# Minibinder variants against Dichelobacter nodosus FimC

The target was the probable fimbrial assembly protein FimC, serogroup H1, from Dichelobacter nodosus.

Target sequence: MSRNIDFSAFQLKVIAIIAMSLDHSALLFLSDGSWRYECLRFVGRLTLPLMCFFLVEGFFHSRNHQKYLGRLLFFGVIAQPFYSWMIAFDQIDSADLRFFLQTGNVLFTLALALLALMIRASRLSVPLKITLIFALSFAALYCDWGIYPVIFTLVLAHYYPERKAQTIAYLLAAMGLLLLADRQIFAVMPSLVLHIMPAGILLPPLFWHFYHGKKGARFGGRYAFYLFYPVHIALLCSAKMFLQ

Starting binder sequence: SEIDEIIDRIVAFLLFLIYKLDVKVIERRHEGSDDEEAKERDLEDSKFFLGTPVLGHSLVSYLSFQ

This is the structural model for those sequences.
């Protein structure tokens, strides 16, 4: 077997869900500002850009973008109660519909990014495309990760399928966003710990660099990764509830 | 503030690098193509959306660097 690294799509998706699980574990169980929190959340930051990478791959290989969008929305609705439970865990006694609807989960944000790709590829006029993509970006502000998935997805799609160009453009865009949106990236927090978490969005190119289109295992069919999202959140929240 | 000016200069430089990348990719994609009108349109779009703002921002940055 070759010692050269050649990630399959399955392997990268497994890496993403492991990183996401560490991210959410830190969110539920570790103190904000601790070094362990920062390290786990840093690793967890690679999840979303990897998902955007595969959203772009799926967009250009899919024959039915509306079905793809429907899956994201359907599982987004299923996941929303569990996502809201995680985000507002310590506020469980105020469980009203407002917590459920305050912030959309990442599947909705990815759906908005997919819509942006569909609009970009459509035959609509340029002014209408720009208007609709701005509206989608505004809607994304009410969802997990904000406008980052829309921006990352559009950047990666613009240079598809040229991996080197995708990587360079992504890194330049990510660095610009960190400088403009999160100027606390190296700030010393009250716990005297460096705030390194946001820089984790610079990690994903290390992983997709070794991706050459190999599909890998298809364990659990097309729905396994969609179901993992609400299930792992439910398990983590249940574990925290039991241990309290 | 001075920190904001430094960040603006770095962002302008990052935008300039993206513009150079965009031009290189456009030229590569049209290599060997007979459709010179499509190539020129792509280059003009890149210049309009990326190049013009970068050059204007860079000039302001250079003039205000003193």
């Amino acid at each position: 077997m070759s010692r050269n690294i050649d990630f399959s799509a399955f392997q990268l998706k497994v890496i993403a869900i492991i990183a996401m699980s560490l991210d959410h574990s830190a969110l539920l169980f570790l103190s904000d500002g601790s070094w362990r929190y920062e390290c786990l959340r840093f690793v967890g930051r690679l999840t979303l850009p990897l998902m955007c990478f595969f959203l772009v791959e799926g967009f250009f290989h899919s024959r039915n973008h509306q079905k793809y969008l429907g899956r994201l929305l359907f599982f987004g609705v299923i996941a929303q109660p569990f996502y809201s439970w995680m985000i507002a865990f310590d506020q469980i006694d105020s469980a009203d519909l407002r917590f459920f609807l305050q912030t959309g989960n990442v599947l909705f944000t990815l759906a908005l990014a997919l819509l942006a790709l569909m609009i970009r590829a459509s035959r609509l006029s340029v002014p209408l495309k720009i208007t609709l993509i701005f509206a989608l970006s505004f809607a994304a502000l009410y969802c997990d990760w904000g406008i980052y998935p829309v921006i990352f997805t559009l950047v990666l799609a613009h240079y598809y399928p040229e991996r080197k160009a995708q990587t360079i453009a992504y890194l330049l865009a990510a660095m610009g966003l960190l400088l403009l949106a999160d100027r606390q990236i190296f700030a010393v927090m009250p716990s005297l710990v460096l705030h390194i978490m946001p820089a984790g969005i610079l990690l994903p190119p290390l992983f997709w660099h070794f991706y050459h289109g190999k599909k890998g295992a298809r364990f659990g069919g097309r729905y396994a990764f969609y179901l993992f999202y609400p299930v792992h959140i439910a398990l983590l929240c249940s574990a925290k509830m039991f241990l309290q | 503030s001075e920190i904001d000016e430094i960040i603006d200069r770095i962002v302008a430089f990052l935008l300039f690098l993206i513009y150079k990348l965009d031009v290189k990719v456009i030229e590569r994609r049209h290599e060997g193509s007979d459709d010179e009108e499509a190539k020129e349109r792509d280059l003009e779009d890149s210049k309009f959306f990326l190049g013009t703002p970068v050059l204007g921002h860079s000039l302001v940055s250079y003039l205000s660097f003193q």

However plausible, the structures and binding effects described here were computed, not measured.

## I18Y and V25L

Predicted binding deteriorated after I18Y and V25L. Both changes enlarged hydrophobic side chains in the binder's first helix. Neither the start nor this variant could be placed reliably on the target, so no contact explained the loss. The start remained the working design.

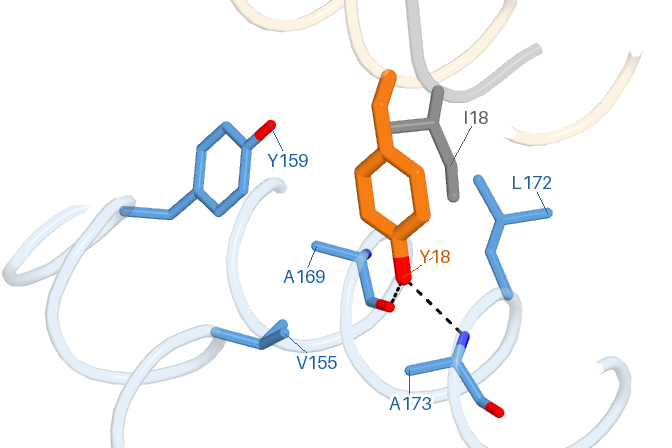
I18Y near target V155, Y159, L172 and A173, with the old side chain gray, the new one orange and target residues blue. In every panel, a dashed line is a polar contact in that particular model; the text follows the consensus of the predictions, so the two can differ.

## I18V and D22W

With I18V and D22W in place, the binder was expected to bind less well. In the first helix, one side chain lost a carbon and a small acid became a bulky aromatic. The binding geometry stayed uncertain, and neither change was kept.

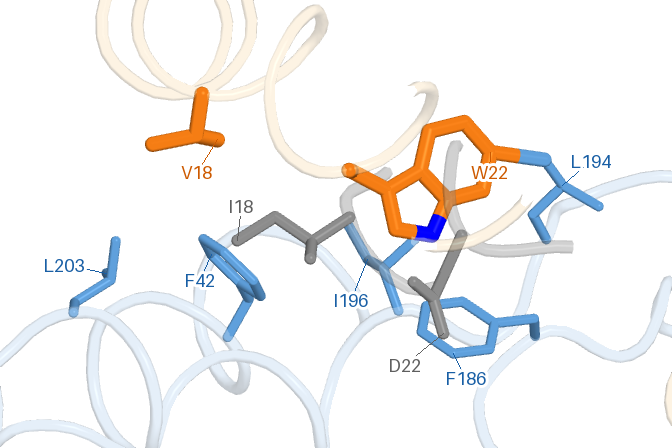
D22W and I18V, with target F42, F186, L194, I196 and L203.

## D4E, I7V and L14F

The variant carrying D4E, I7V and L14F showed a loss in computed affinity. These first-helix changes preserved charge or hydrophobic character while altering size. Without a trustworthy pose, the cause could not be traced, and all three were dropped.

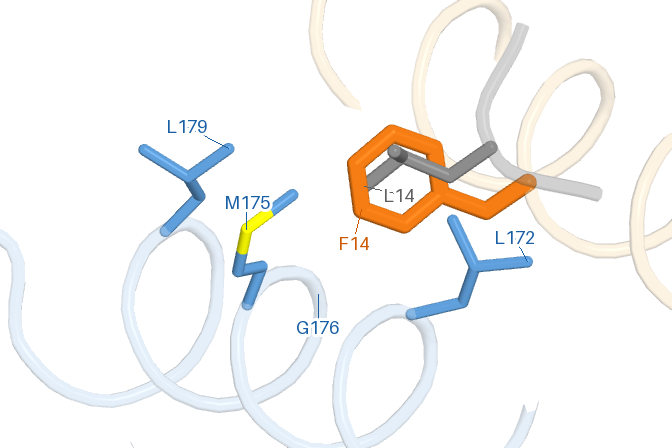
L14F, with target L172, M175, G176 and L179.

## I6E and L17K

Under I6E and L17K, modelled binding was worse. Two hydrophobic residues in the first helix became charged, which is generally costly wherever a side chain must be buried. No dependable pose was available to check that explanation, and the start was retained.

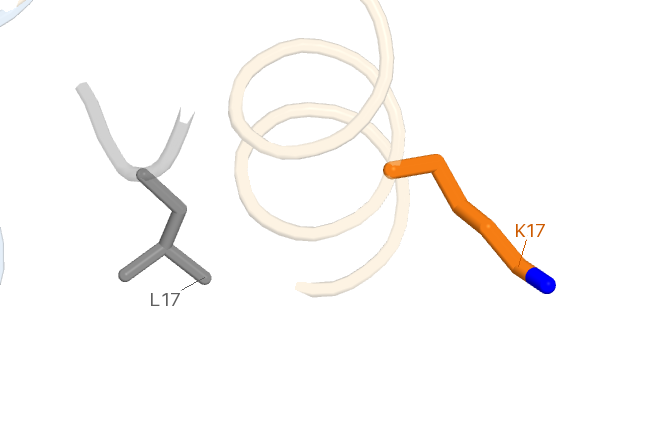
L17K, with no target residue near enough to be drawn.

## D22T and K39I

Predicted affinity for the variant with D22T and K39I rose sharply. The binder now had a well-defined pose, in which T22 on its first helix hydrogen-bonded to target H158 and Y159 and rested against H158. Threonine's small, hydroxyl-bearing side chain suits such polar rings.

Binder I39, in the second helix, made no consistent contact with the target, although replacing a lysine there could have helped indirectly. Neither change could be credited alone, and both entered the working design.

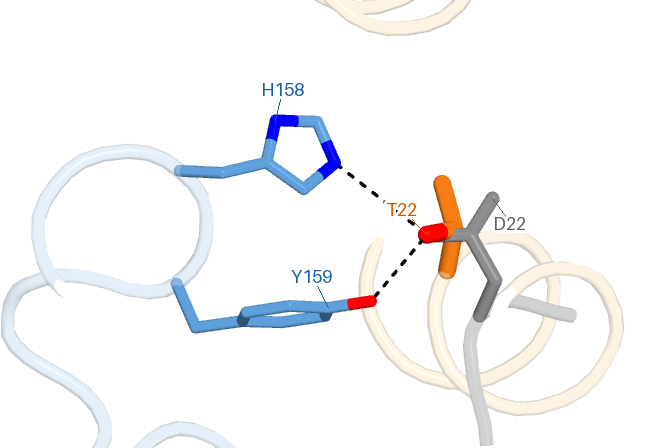
D22T, with target H158 and Y159.

## T22Y and D45W

Modelled binding deteriorated severely after T22Y and D45W. Binder T22 had hydrogen-bonded to target H158 and Y159, while D45 on the binder's second helix had formed a salt bridge with target R120 and a hydrogen bond with H158. The variant had no reliable pose, perhaps because large rings crowded this polar patch, and it was discarded.

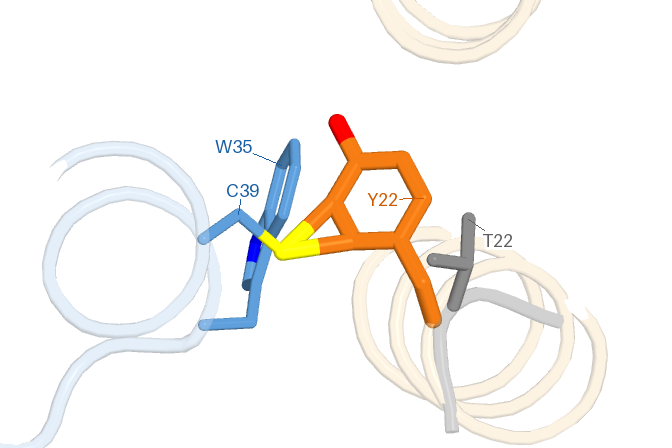
T22Y, with target W35 and C39.

## L63K

With L63K in place, the binder was predicted to bind far worse. Its placement became uncertain, even though L63, near the end of its second helix, had made no persistent target contact. The contacts therefore did not explain the loss, although a charge might have been unwelcome near hydrophobic surfaces. Leucine stayed.

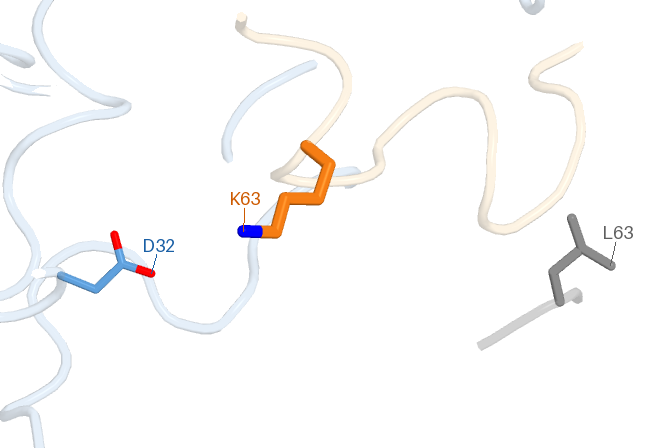
L63K, with target D32.

## D45E and S46K

D45E and S46K together brought a large loss in predicted affinity. On the binder's second helix, D45 had engaged target R120 and H158, and S46 had only grazed H158. A longer acid might have fitted poorly, or the lysine might have been repelled by target R120. The pose was too uncertain to tell, and neither change was kept.

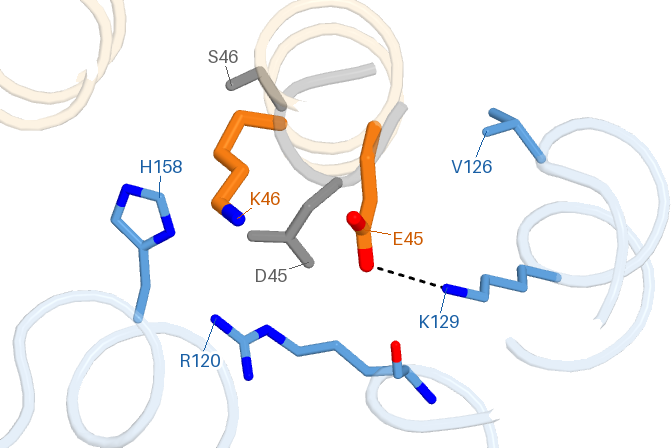
D45E and S46K, with target R120, V126, K129 and H158.

## L14F, G56L and Y62F

Under L14F, G56L and Y62F, computed binding was essentially unaffected. Binder L14 had lain against target M175, and the larger F14 also reached L172 and G176. On the binder's second helix, G56 had skimmed target F134, whereas L56 packed against target I151. Binder position 62 made no lasting contact either way.

Elsewhere, salt bridges from binder D8 to target R183 and from binder R28 to target E162 disappeared, possibly offsetting the added packing. The working design was unchanged.

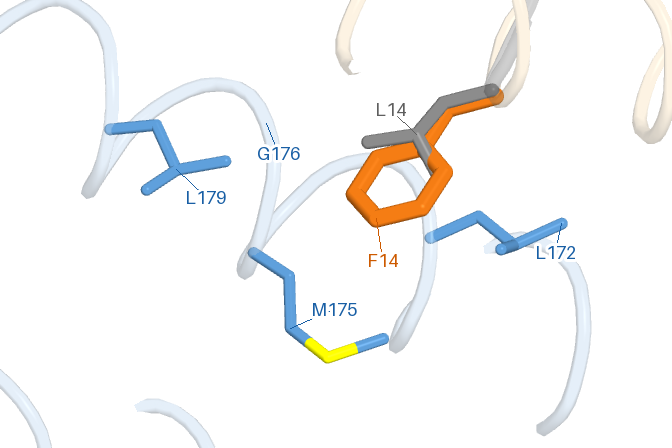
L14F, with target L172, M175, G176 and L179.

## P53L

Predicted affinity for the P53L variant went up greatly. The proline, in the binder's second helix, had no regular target contact, and the leucine only brushed target I151, V155 and A173. Such light contact seemed too little to explain the gain.

Proline lacks the backbone hydrogen used in helical hydrogen bonding, so replacing it probably let the helix form and settle better. Consistent with that, binder V11, I18 and F49 gained packing against target G176, A173 and L154, respectively, although binder T22 lost its hydrogen bond to target H158. P53L joined the working design.

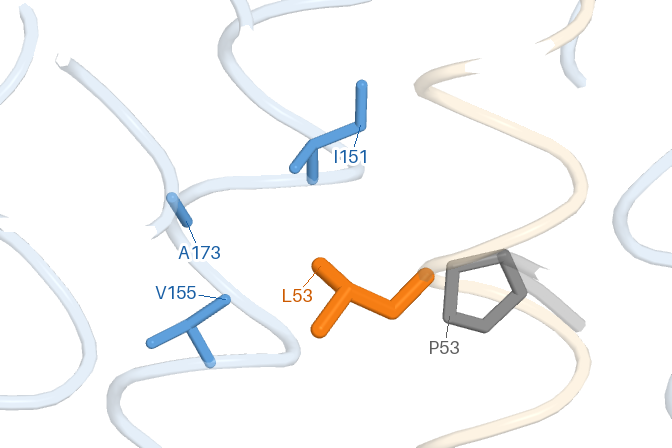
P53L, with target I151, V155 and A173.

## H57F

Predicted binding remained comparable after H57F. The histidine, on the binder's second helix, had hydrogen-bonded to the backbone of target A173 and packed against A173, G176, L177 and L180. Phenylalanine kept most of that packing but could not make the bond, suggesting that the bond was dispensable on this largely nonpolar surface. The change was not adopted here.

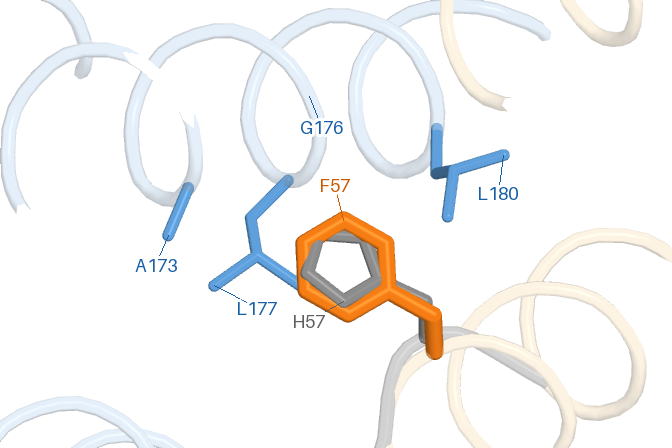
H57F, with target A173, G176, L177 and L180.

## T22D

With T22D in place, the binder was expected to bind about as well as before. Threonine had touched target H158 and hydrogen-bonded to Y159, and aspartate hydrogen-bonded to both. Because this restored the starting residue without evident cost, threonine appeared unnecessary, at least with binder I39 and L53 present. The working design kept T22.

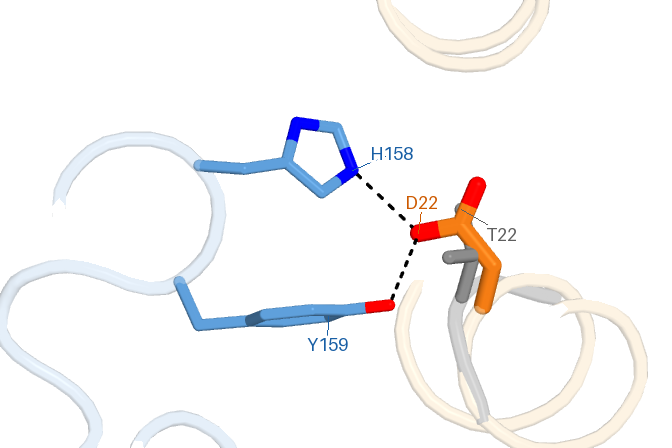
T22D, with target H158 and Y159.

## T22L, F48Y and L63V

The variant combining T22L, F48Y and L63V suffered a steep loss in computed affinity. It could no longer be positioned with confidence. Leucine removed the binder hydroxyl that had bonded to target Y159. Tyrosine added a hydroxyl to a second-helix ring that had nestled among target R120, K129, I130, I133 and L154. Valine shortened a side chain that by now lay against target L141. Any of these could have hurt, and none was kept.

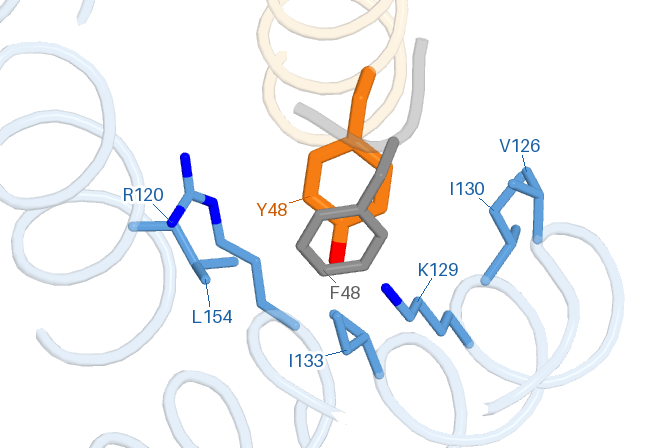
F48Y, with target R120, K129, I130, I133 and L154.

## T22D and H57V

Under T22D and H57V, modelled binding hardly moved. Binder D22 again hydrogen-bonded to target H158 and Y159. The small V57 gave up the histidine's backbone bond and broad packing, and only just reached target L180. A ring at binder position 57 thus seemed optional, though new contacts between binder D4 and target R183 may have compensated. The working design stood.

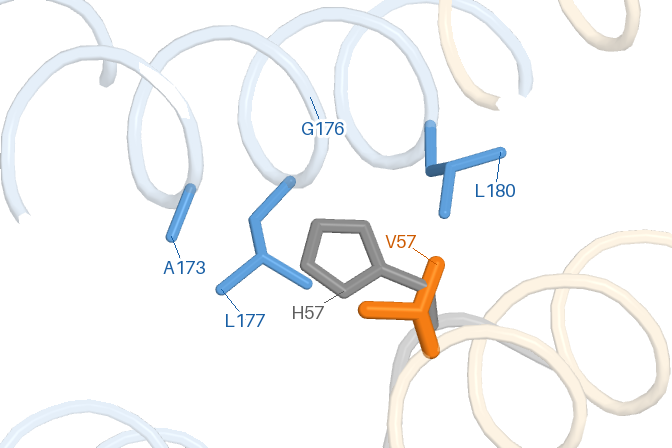
H57V, with target A173, G176, L177 and L180.

## T22D, G56L and H57F

Predicted affinity for the variant with T22D, G56L and H57F went up slightly. Binder G56 had made only glancing contact with target I147, I151 and L177, whereas L56 packed against target F134 and I151. Binder F57 met target I151 as well as A173, G176 and L177, and binder D22 bonded to target H158 and Y159.

The adjacent leucine and phenylalanine may have covered this hydrophobic patch better together. Each of the three changes had earlier appeared in a neutral variant, so the small gain could be assigned only to the combination. All three entered the working design.

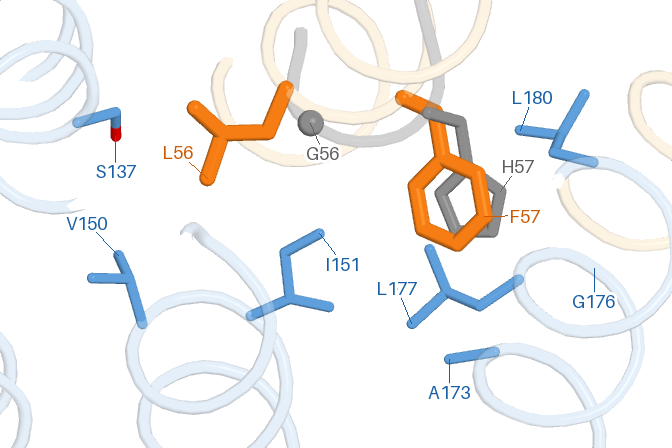
H57F and G56L, with target I151, A173, G176 and L177.

## I3L, T52L and L56V

Computed binding remained comparable after I3L, T52L and L56V. Either residue at binder position 3, early in the first helix, only grazed target F186. In the second helix, L52 pressed against target I133, which threonine had touched lightly. Binder V56 retained target I151 but traded F134 for I147. Binder F48 and L59 lost some packing, so contacts seemed to be redistributed without net benefit. These changes were not kept.

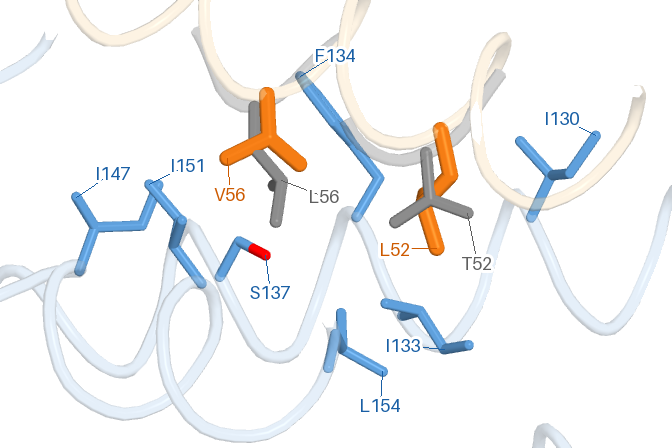
L56V and T52L, with target I133, F134, I147 and I151.

## The resulting design

The best design overall carried K39I, P53L, G56L and H57F, with position 22 back at aspartate. Its predicted binding was far better than that of the start, and its interface was modelled with confidence.

Final binder sequence: SEIDEIIDRIVAFLLFLIYKLDVKVIERRHEGSDDEEAIERDLEDSKFFLGTLVLLFSLVSYLSFQ

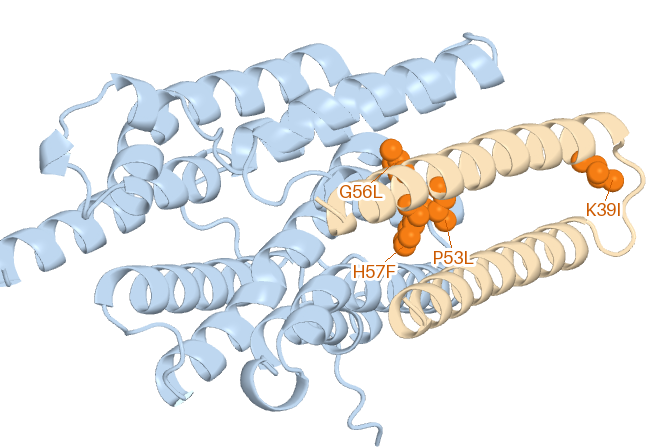
The whole final complex, with the target pale blue, the binder pale orange and side chains that differ from the start as orange spheres.

## What this target wants from a binder

The predictions favored two helices presenting hydrophobic side chains to a largely nonpolar, helical surface. On the first, binder I7, I10, V11, L14, L17, I18 and L21 followed the target from I168 to R183. On the second, binder F48 lay against target I130 and I133, and binder F49 against target V155, H158 and Y159. Binder L55, L56, F57, L59, V60 and L63 covered a patch including target F134, L141, I151 and L177. Leucine in place of proline at binder position 53 gave the clearest single gain, while positions 56 and 57 tolerated several sizes.

Polar contacts complemented this packing. Binder position 22 did well with a small hydrogen-bonding residue, aspartate or threonine, facing target H158 and Y159. Binder D4 and D8 formed salt bridges with target R183.

The predictions argued against proline at binder position 53 and lysine at 63. Large or hydrophobic residues at 22, replacements of D45, and tyrosine at 48 also warranted caution, although each was tested only alongside other changes.